Darcynin 1 poses a mixed chemical problem: at this site, greasy side chains lie among charged and polar ones. A binder has to cover the former while offering partners to any of the latter that it takes out of water.

The target sequence is: MITVFVLLKTTREWLRLERSERNRIADTVLSTVLPDNKVTLRMFDAEAFTTKCTDVAMFEAEDMESFYFAIERLRDSELITKPYFEMVDIIPSLENGYKAFEKAS

The starting binder, a 119-residue nanobody, is: EVQLVESGGGLVKPGGSLRLSCAASGFTFSDYSMAWFRQAPGKEREFVSKIWITGSTNYADSVKGRFTISRDNAKNSLYLQMNSLRAEDTAVYYCARIEFLFNGWLEIWGQGTLVTVSS

Here is the predicted structure of the unmutated complex.
Amino acid sequence: MITVFVLLKTTREWLRLERSERNRIADTVLSTVLPDNKVTLRMFDAEAFTTKCTDVAMFEAEDMESFYFAIERLRDSELITKPYFEMVDIIPSLENGYKAFEKAS
Amino acid sequence: EVQLVESGGGLVKPGGSLRLSCAASGFTFSDYSMAWFRQAPGKEREFVSKIWITGSTNYADSVKGRFTISRDNAKNSLYLQMNSLRAEDTAVYYCARIEFLFNGWLEIWGQGTLVTVSS
Repeated sequence: MITVFVLLKTTREWLRLERSERNRIADTVLSTVLPDNKVTLRMFDAEAFTTKCTDVAMFEAEDMESFYFAIERLRDSELITKPYFEMVDIIPSLENGYKAFEKAS
Repeated sequence: EVQLVESGGGLVKPGGSLRLSCAASGFTFSDYSMAWFRQAPGKEREFVSKIWITGSTNYADSVKGRFTISRDNAKNSLYLQMNSLRAEDTAVYYCARIEFLFNGWLEIWGQGTLVTVSS
């Protein structure tokens, strides 16, 4: 199980859309990006707290291959190519990695 | 006003079946993914099943193969067919409207319907 934080920034194209249309686009894309439970996504609002990004996408994946496939689907999707979002950074991480290291040592 | 009203809960013996319904109003039902969540006493609310706008479905591992989510867009209704029920399925079941930007936006819920699986 790995956790990857993807920092995203909304574009003017996205901001011009009505809320219902944003939901339709996102839902349609995500049904192809996340076709099963191997990768899940949680979204966090960051706009009020930093100028570096507007949103943080927290992906939890069974393994790196599952995450890689999800990101390839996302990268080719309307969410990125229109563009509606820009990827600012991709930050892979391990929850409690130091505790796991101490146990293995 | 967005409203979700669950029904179909009740008492059932282990191995039995129930069909839950959720009547939706106040929004364009076909424009949203929908989900079932459940909450057992003293536990956090947990994901059960989701049906995407596209009709694709996802299930929690604990219910896969036993539960079937479906929707009827013409009737603004969401369903959960629950088969081979077990005691650990006892919970209040909630219908929810999903919005992408709110991580399964849970503030739009029904009142819940109680399912009790007991001898």

Everything said here about structures and binding comes from computed predictions, not measurements. Numbering runs sequentially along each chain, without an antibody scheme. Each step mutates the reference, meaning the best design so far.

## Step 1: W52M and I53L

In CDR2, W52 rests against target D27, L30 and S31, while I53 touches D27 and hydrogen-bonds to it through its backbone. Should W to M at position 52 and I to L at position 53 go forward?

Result: No; predicted binding falls sharply. No reliable pose emerges, so the cause is uncertain, though flexible methionine may be a poor substitute for a broad ring.

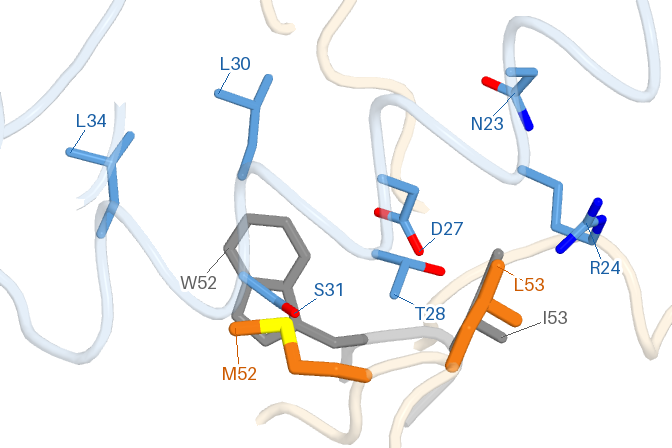
W52M and I53L near target D27, L30 and S31, with old side chains gray, new ones orange and target residues blue. Here and below, any dashes link polar atoms that lie close in one sampled model; the discussion ignores those that don't recur across predictions.

## Step 2: F100Q

F100 in CDR3 covers target A26, L30 and M43, and its backbone bonds to N23. What's the likely effect of F to Q at position 100?

Result: Likely no real change, so the reference stays. Glutamine keeps all but the M43 contact and hydrogen-bonds to target D27. Binder L101 picks up A26 and M43, perhaps compensating for the ring.

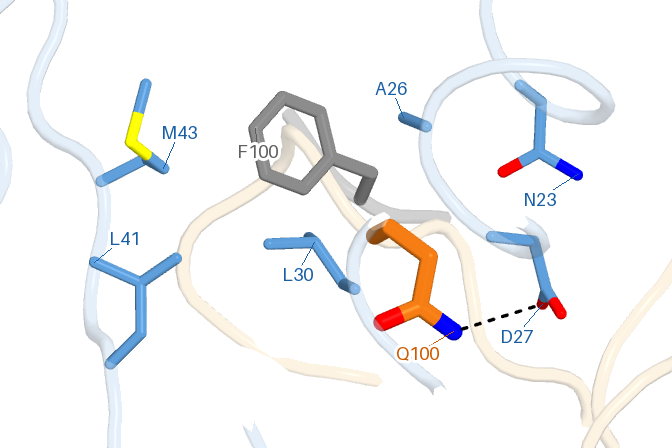
F100Q beside target A26, D27, L30 and M43.

## Step 3: F100W

A larger ring now replaces the phenyl on target A26, L30 and M43. What's the verdict on F to W at position 100?

Result: Neutral in the prediction, and not kept. Tryptophan holds the backbone bond to target N23 but lies only against L30, so extra bulk seems to buy nothing.

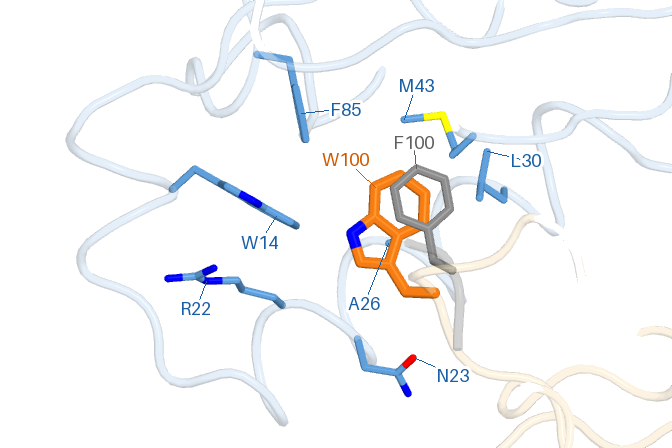
F100W among target N23, A26, L30 and M43.

## Step 4: S33T and E99R

S33 in CDR1 hydrogen-bonds to target D27, and E99 in CDR3 grazes target R19 and N23. Are S to T at position 33 and E to R at position 99 worth keeping?

Result: No; binding is predicted to weaken. The pose is unresolved, but the added methyl could crowd the hydrogen bond, or arginine could repel target R19.

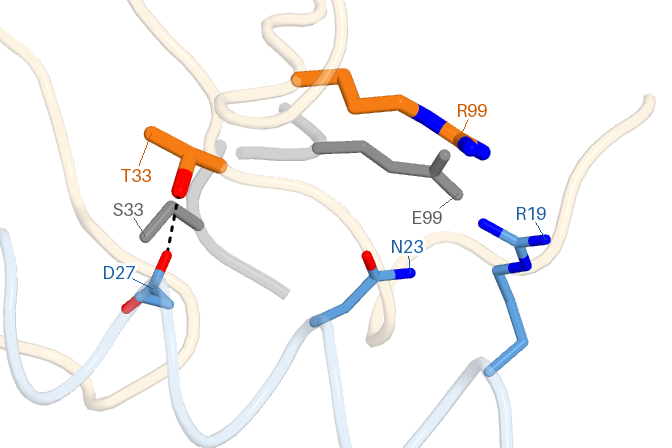
S33T and E99R with target R19, N23 and D27.

## Step 5: D31L and N103T

D31 in CDR1 makes a salt bridge with target R24 and a backbone bond to N23. N103 in CDR3 leans on target R42. What should we expect from D to L at position 31 with N to T at position 103?

Result: A predicted loss in binding. There is no dependable pose to inspect, though leucine's inability to form a salt bridge may contribute.

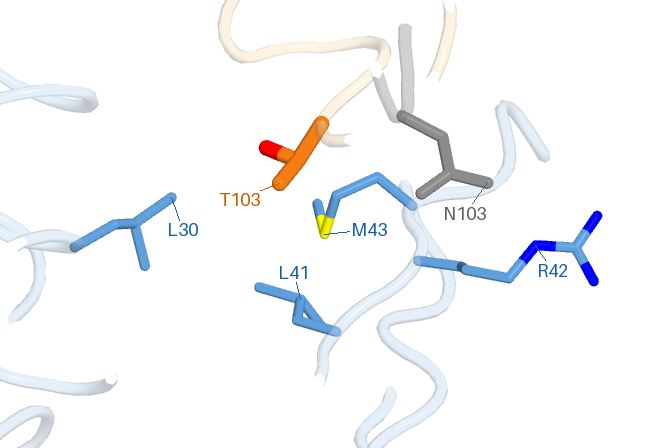
N103T near target L41, R42 and M43.

## Step 6: W52Y and F100V

Binder W52 covers target D27, L30 and S31, and binder F100 covers A26, L30 and M43. How do W to Y at position 52 and F to V at position 100 fare?

Result: Neutral; modelled binding is about the same, and the reference stands. Tyrosine keeps tryptophan's partners, and valine meets target A26, D27 and L30. Binder N58 loses its bond to target P35, but binder L101 gains target W14, A26 and M43, possibly offsetting the losses.

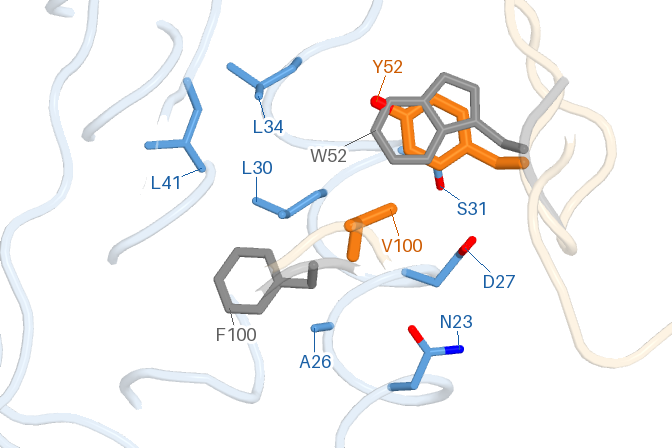
W52Y and F100V around target A26, D27, L30 and S31.

## Step 7: T54N

T54 in CDR2 only brushes target S31. Should T to N at position 54 be carried forward?

Result: Yes; predicted binding improves, making this the new reference. Asparagine hydrogen-bonds to target S31, probably because its amide reaches farther than threonine's hydroxyl.

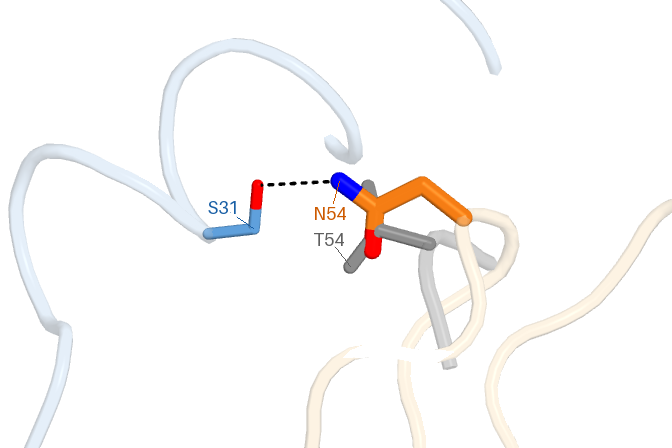
T54N next to target S31.

## Step 8: S33H and F102E

Binder S33 bonds to target D27, and F102 in CDR3 lies against target R22. What's the likely effect of S to H at position 33 and F to E at position 102?

Result: A large loss in predicted binding, with no trustworthy pose. Histidine may be too big for serine's place, and glutamate, despite complementing arginine's charge, offers it no flat face.

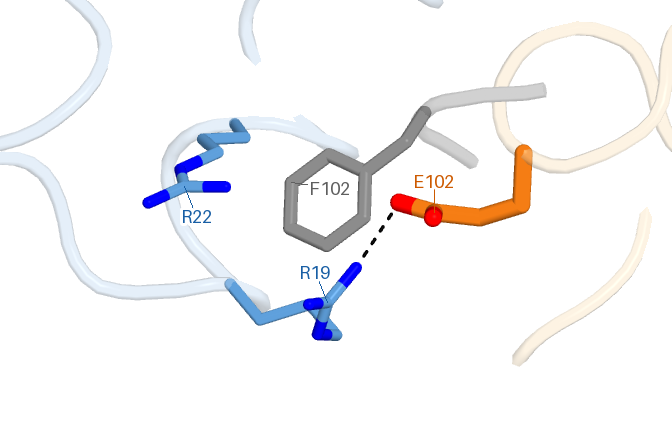
F102E beside target R19 and R22.

## Step 9: D31N and L106S

In this reference, binder D31 bonds to target N23 through its backbone, and L106 in CDR3 skims target R19. What's the verdict on D to N at position 31 and L to S at position 106?

Result: Strongly unfavourable, with much weaker computed binding and no settled pose. These modest contacts don't explain so large a drop.

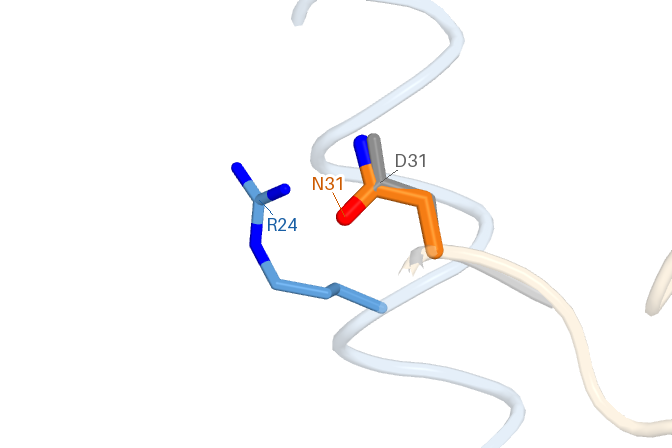
D31N near target R24, with the variant laid onto the earlier design's pose.

## Step 10: N58D and Y59P

In CDR2, N58 hydrogen-bonds to the backbone of target P35, and the backbone of Y59 bonds to target N37. Should N to D at position 58 and Y to P at position 59 go forward?

Result: No; binding is expected to suffer. Proline keeps the backbone bond, but aspartate loses the P35 bond and only grazes target D36 and N37. It lacks asparagine's hydrogen-bond donor and brings like charge near D36, which may explain part of the loss.

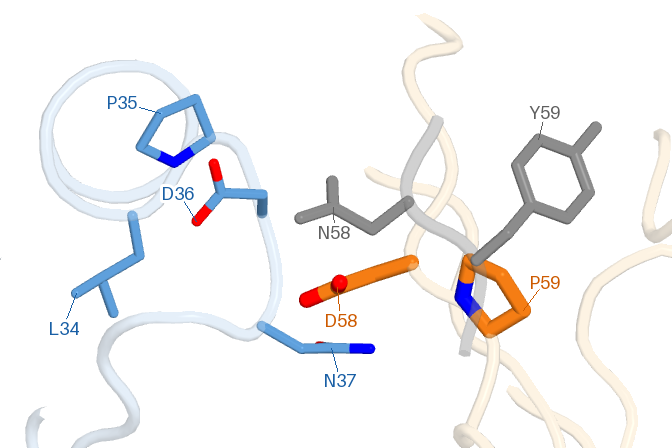
N58D and Y59P along target L34, P35, D36 and N37.

## Step 11: N103G and W105F

In CDR3, N103 now sits against target D45, while W105 touches target L30 and bonds to the backbone of L41. What follows from N to G at position 103 and W to F at position 105?

Result: A predicted gain in binding, and both join the reference. The glycine backbone bonds to target D55, and phenylalanine trades a hydrogen bond for packing across target L30, L41 and M43. Glycine's flexibility, a better hydrophobic fit or both may outweigh binder R97 now lying near the like-charged target R19.

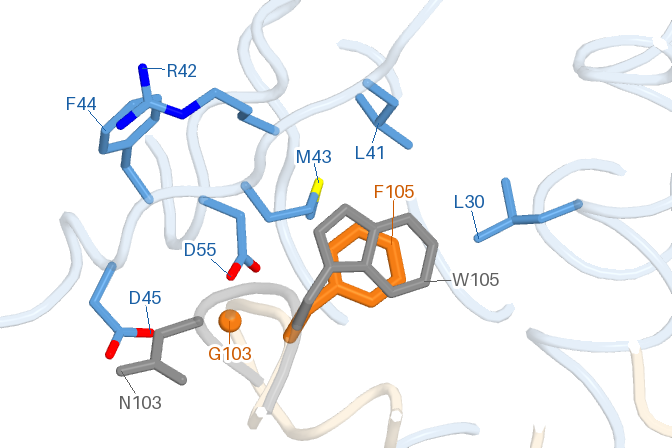
N103G and W105F with target L30, L41, M43, D45 and D55.

## Step 12: W52Y and G103N

Binder W52 still covers target D27, L30 and S31, and binder G103 has its backbone bond to target D55. What's the verdict on W to Y at position 52 and G to N at position 103?

Result: Unfavourable, with weaker predicted binding. Tyrosine keeps the same partners, asparagine bonds to target D45 instead of D55, and binder F100 loses target L30. Since Y52 is tolerated in step 6, suspicion falls on position 103, though neither mutation is tested alone.

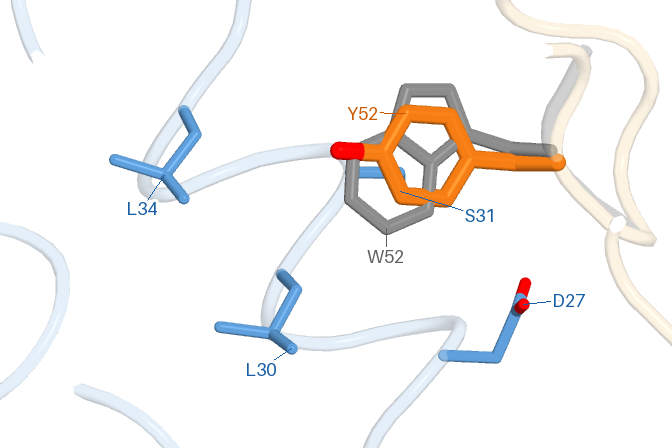
W52Y against target D27, L30, S31 and L34.

## Step 13: I53Y and F100Y

Binder I53 touches and bonds to target D27. Binder F100 nestles among target W14, A26, L30 and M43. Do I to Y at position 53 and F to Y at position 100 belong in the next round?

Result: No; computed binding drops steeply, and no convincing pose remains. A ring may not fit at 53, or a hydroxyl at 100 may be costly to bury.

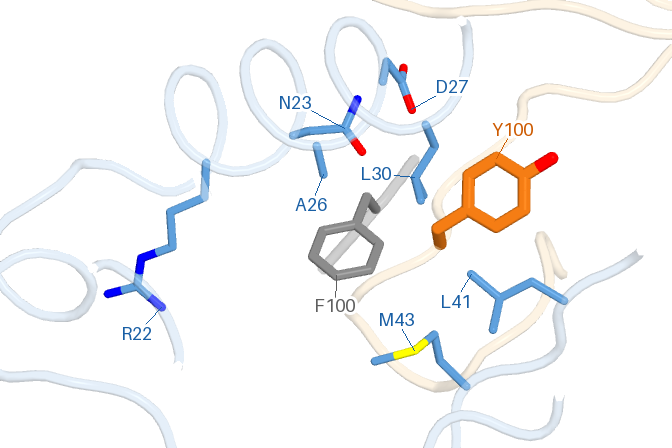
F100Y near target A26, L30 and M43.

## Step 14: I53V and N54S

Binder I53 and N54 hydrogen-bond to target D27 and S31 respectively. What's the likely effect of I to V at position 53 and N to S at position 54?

Result: A large predicted loss. Valine still touches target D27, but both hydrogen bonds disappear. Serine may be too short to reach, and valine may let the backbone shift.

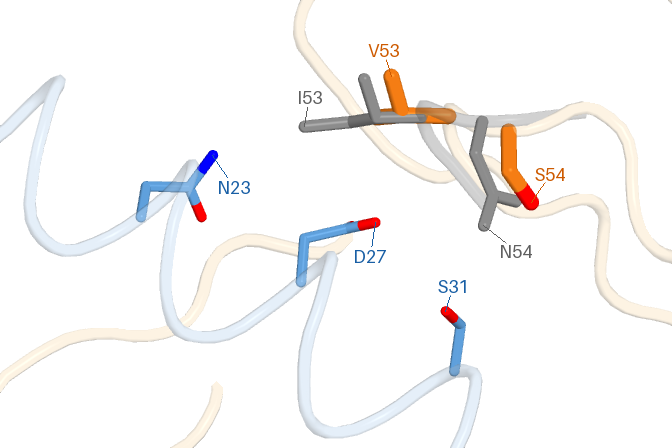
I53V and N54S with target N23, D27 and S31.

## Step 15: Y32F and L101G

Y32 in CDR1 lightly touches target N23, and L101 in CDR3 rests on target R19. How do Y to F at position 32 and L to G at position 101 fare?

Result: Favourably; predicted binding improves, and the reference takes both. F32 remains peripheral and G101 makes no lasting contact, but binder F102 now lies against target R19. Glycine may free the loop to place that ring, though the two mutations' effects can't be separated.

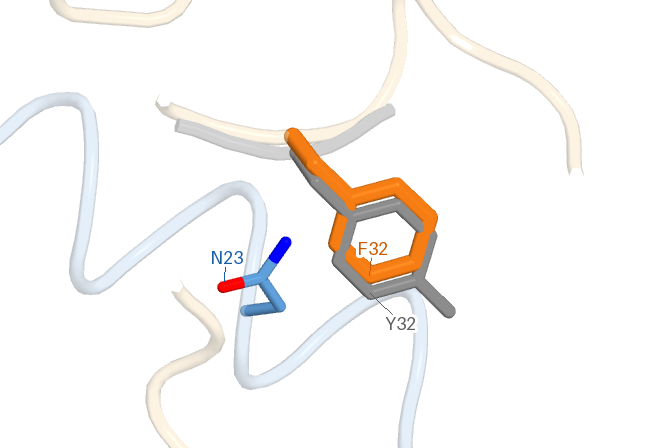
Y32F beside target N23.

## Step 16: E99D and F100Q

Binder E99 now contacts target N23 and forms a salt bridge with R19. Binder F100 meets target W14, A26, L30, M43 and F85. Should E to D at position 99 and F to Q at position 100 be adopted?

Result: No; modelled binding is far weaker. The shorter aspartate loses the salt bridge, and glutamine gives up target W14, M43 and F85. Binder F102 moves from target R19 to M43 and F85, and binder N58 loses a bond to target L34. F100Q is neutral in step 2, so E99D may be responsible, or the ring may matter more in this remodelled loop.

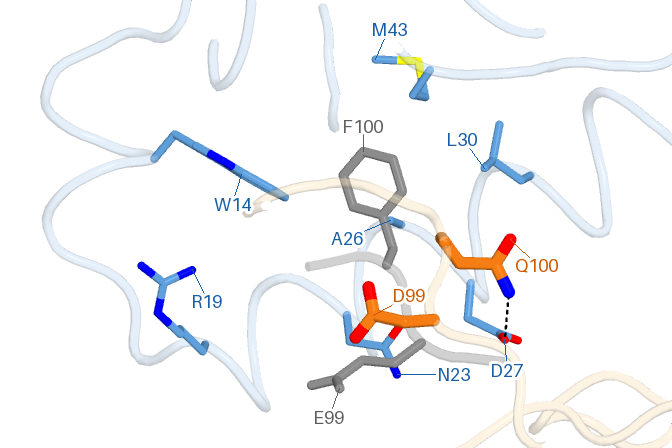
E99D and F100Q among target W14, R19, N23, L30 and M43.

## What this target wants

The best design comes from step 15. It carries Y32F, T54N, L101G, N103G and W105F, has a confidently modelled interface, and is predicted to bind far better than the start.

Its sequence is: EVQLVESGGGLVKPGGSLRLSCAASGFTFSDFSMAWFRQAPGKEREFVSKIWINGSTNYADSVKGRFTISRDNAKNSLYLQMNSLRAEDTAVYYCARIEFGFGGFLEIWGQGTLVTVSS

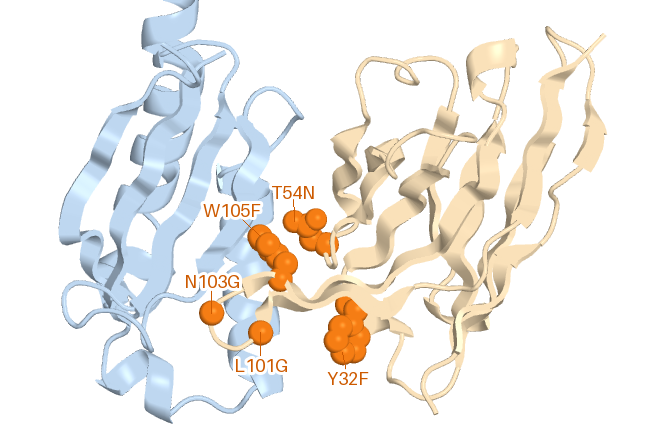
The final complex, with the target pale blue, the binder pale orange and side chains that differ from the start as orange spheres.

The predictions favour aromatic rings over the target's greasy surface: binder F100 on W14, A26, L30, M43 and F85, binder F105 on L30, L41 and M43, and binder W52 across D27, L30 and S31. Position 100 is tolerant in the starting loop, but both later pairs that replace it fare much worse.

Around this core, they favour polar groups with enough reach. Binder N54, bonding to target S31, is the only gain traced to a single mutation. Binder S33 and the I53 backbone bond to target D27, the binder D31 backbone to target N23, and binder N58 to the backbone of target L34. Binder E99 pairs with target R19, while binder F102 covers R19 and R22. Glycines at 101 and 103 each arrive in an improving pair and may help CDR3 settle.

The predictions discourage shortening binder 54 or 99, enlarging 33, replacing D31 or I53, removing the ring at 52 or 102, and placing an acid at 58 or a positive charge at 99. Each of these warnings comes from paired mutations, so the blame on any one residue is provisional.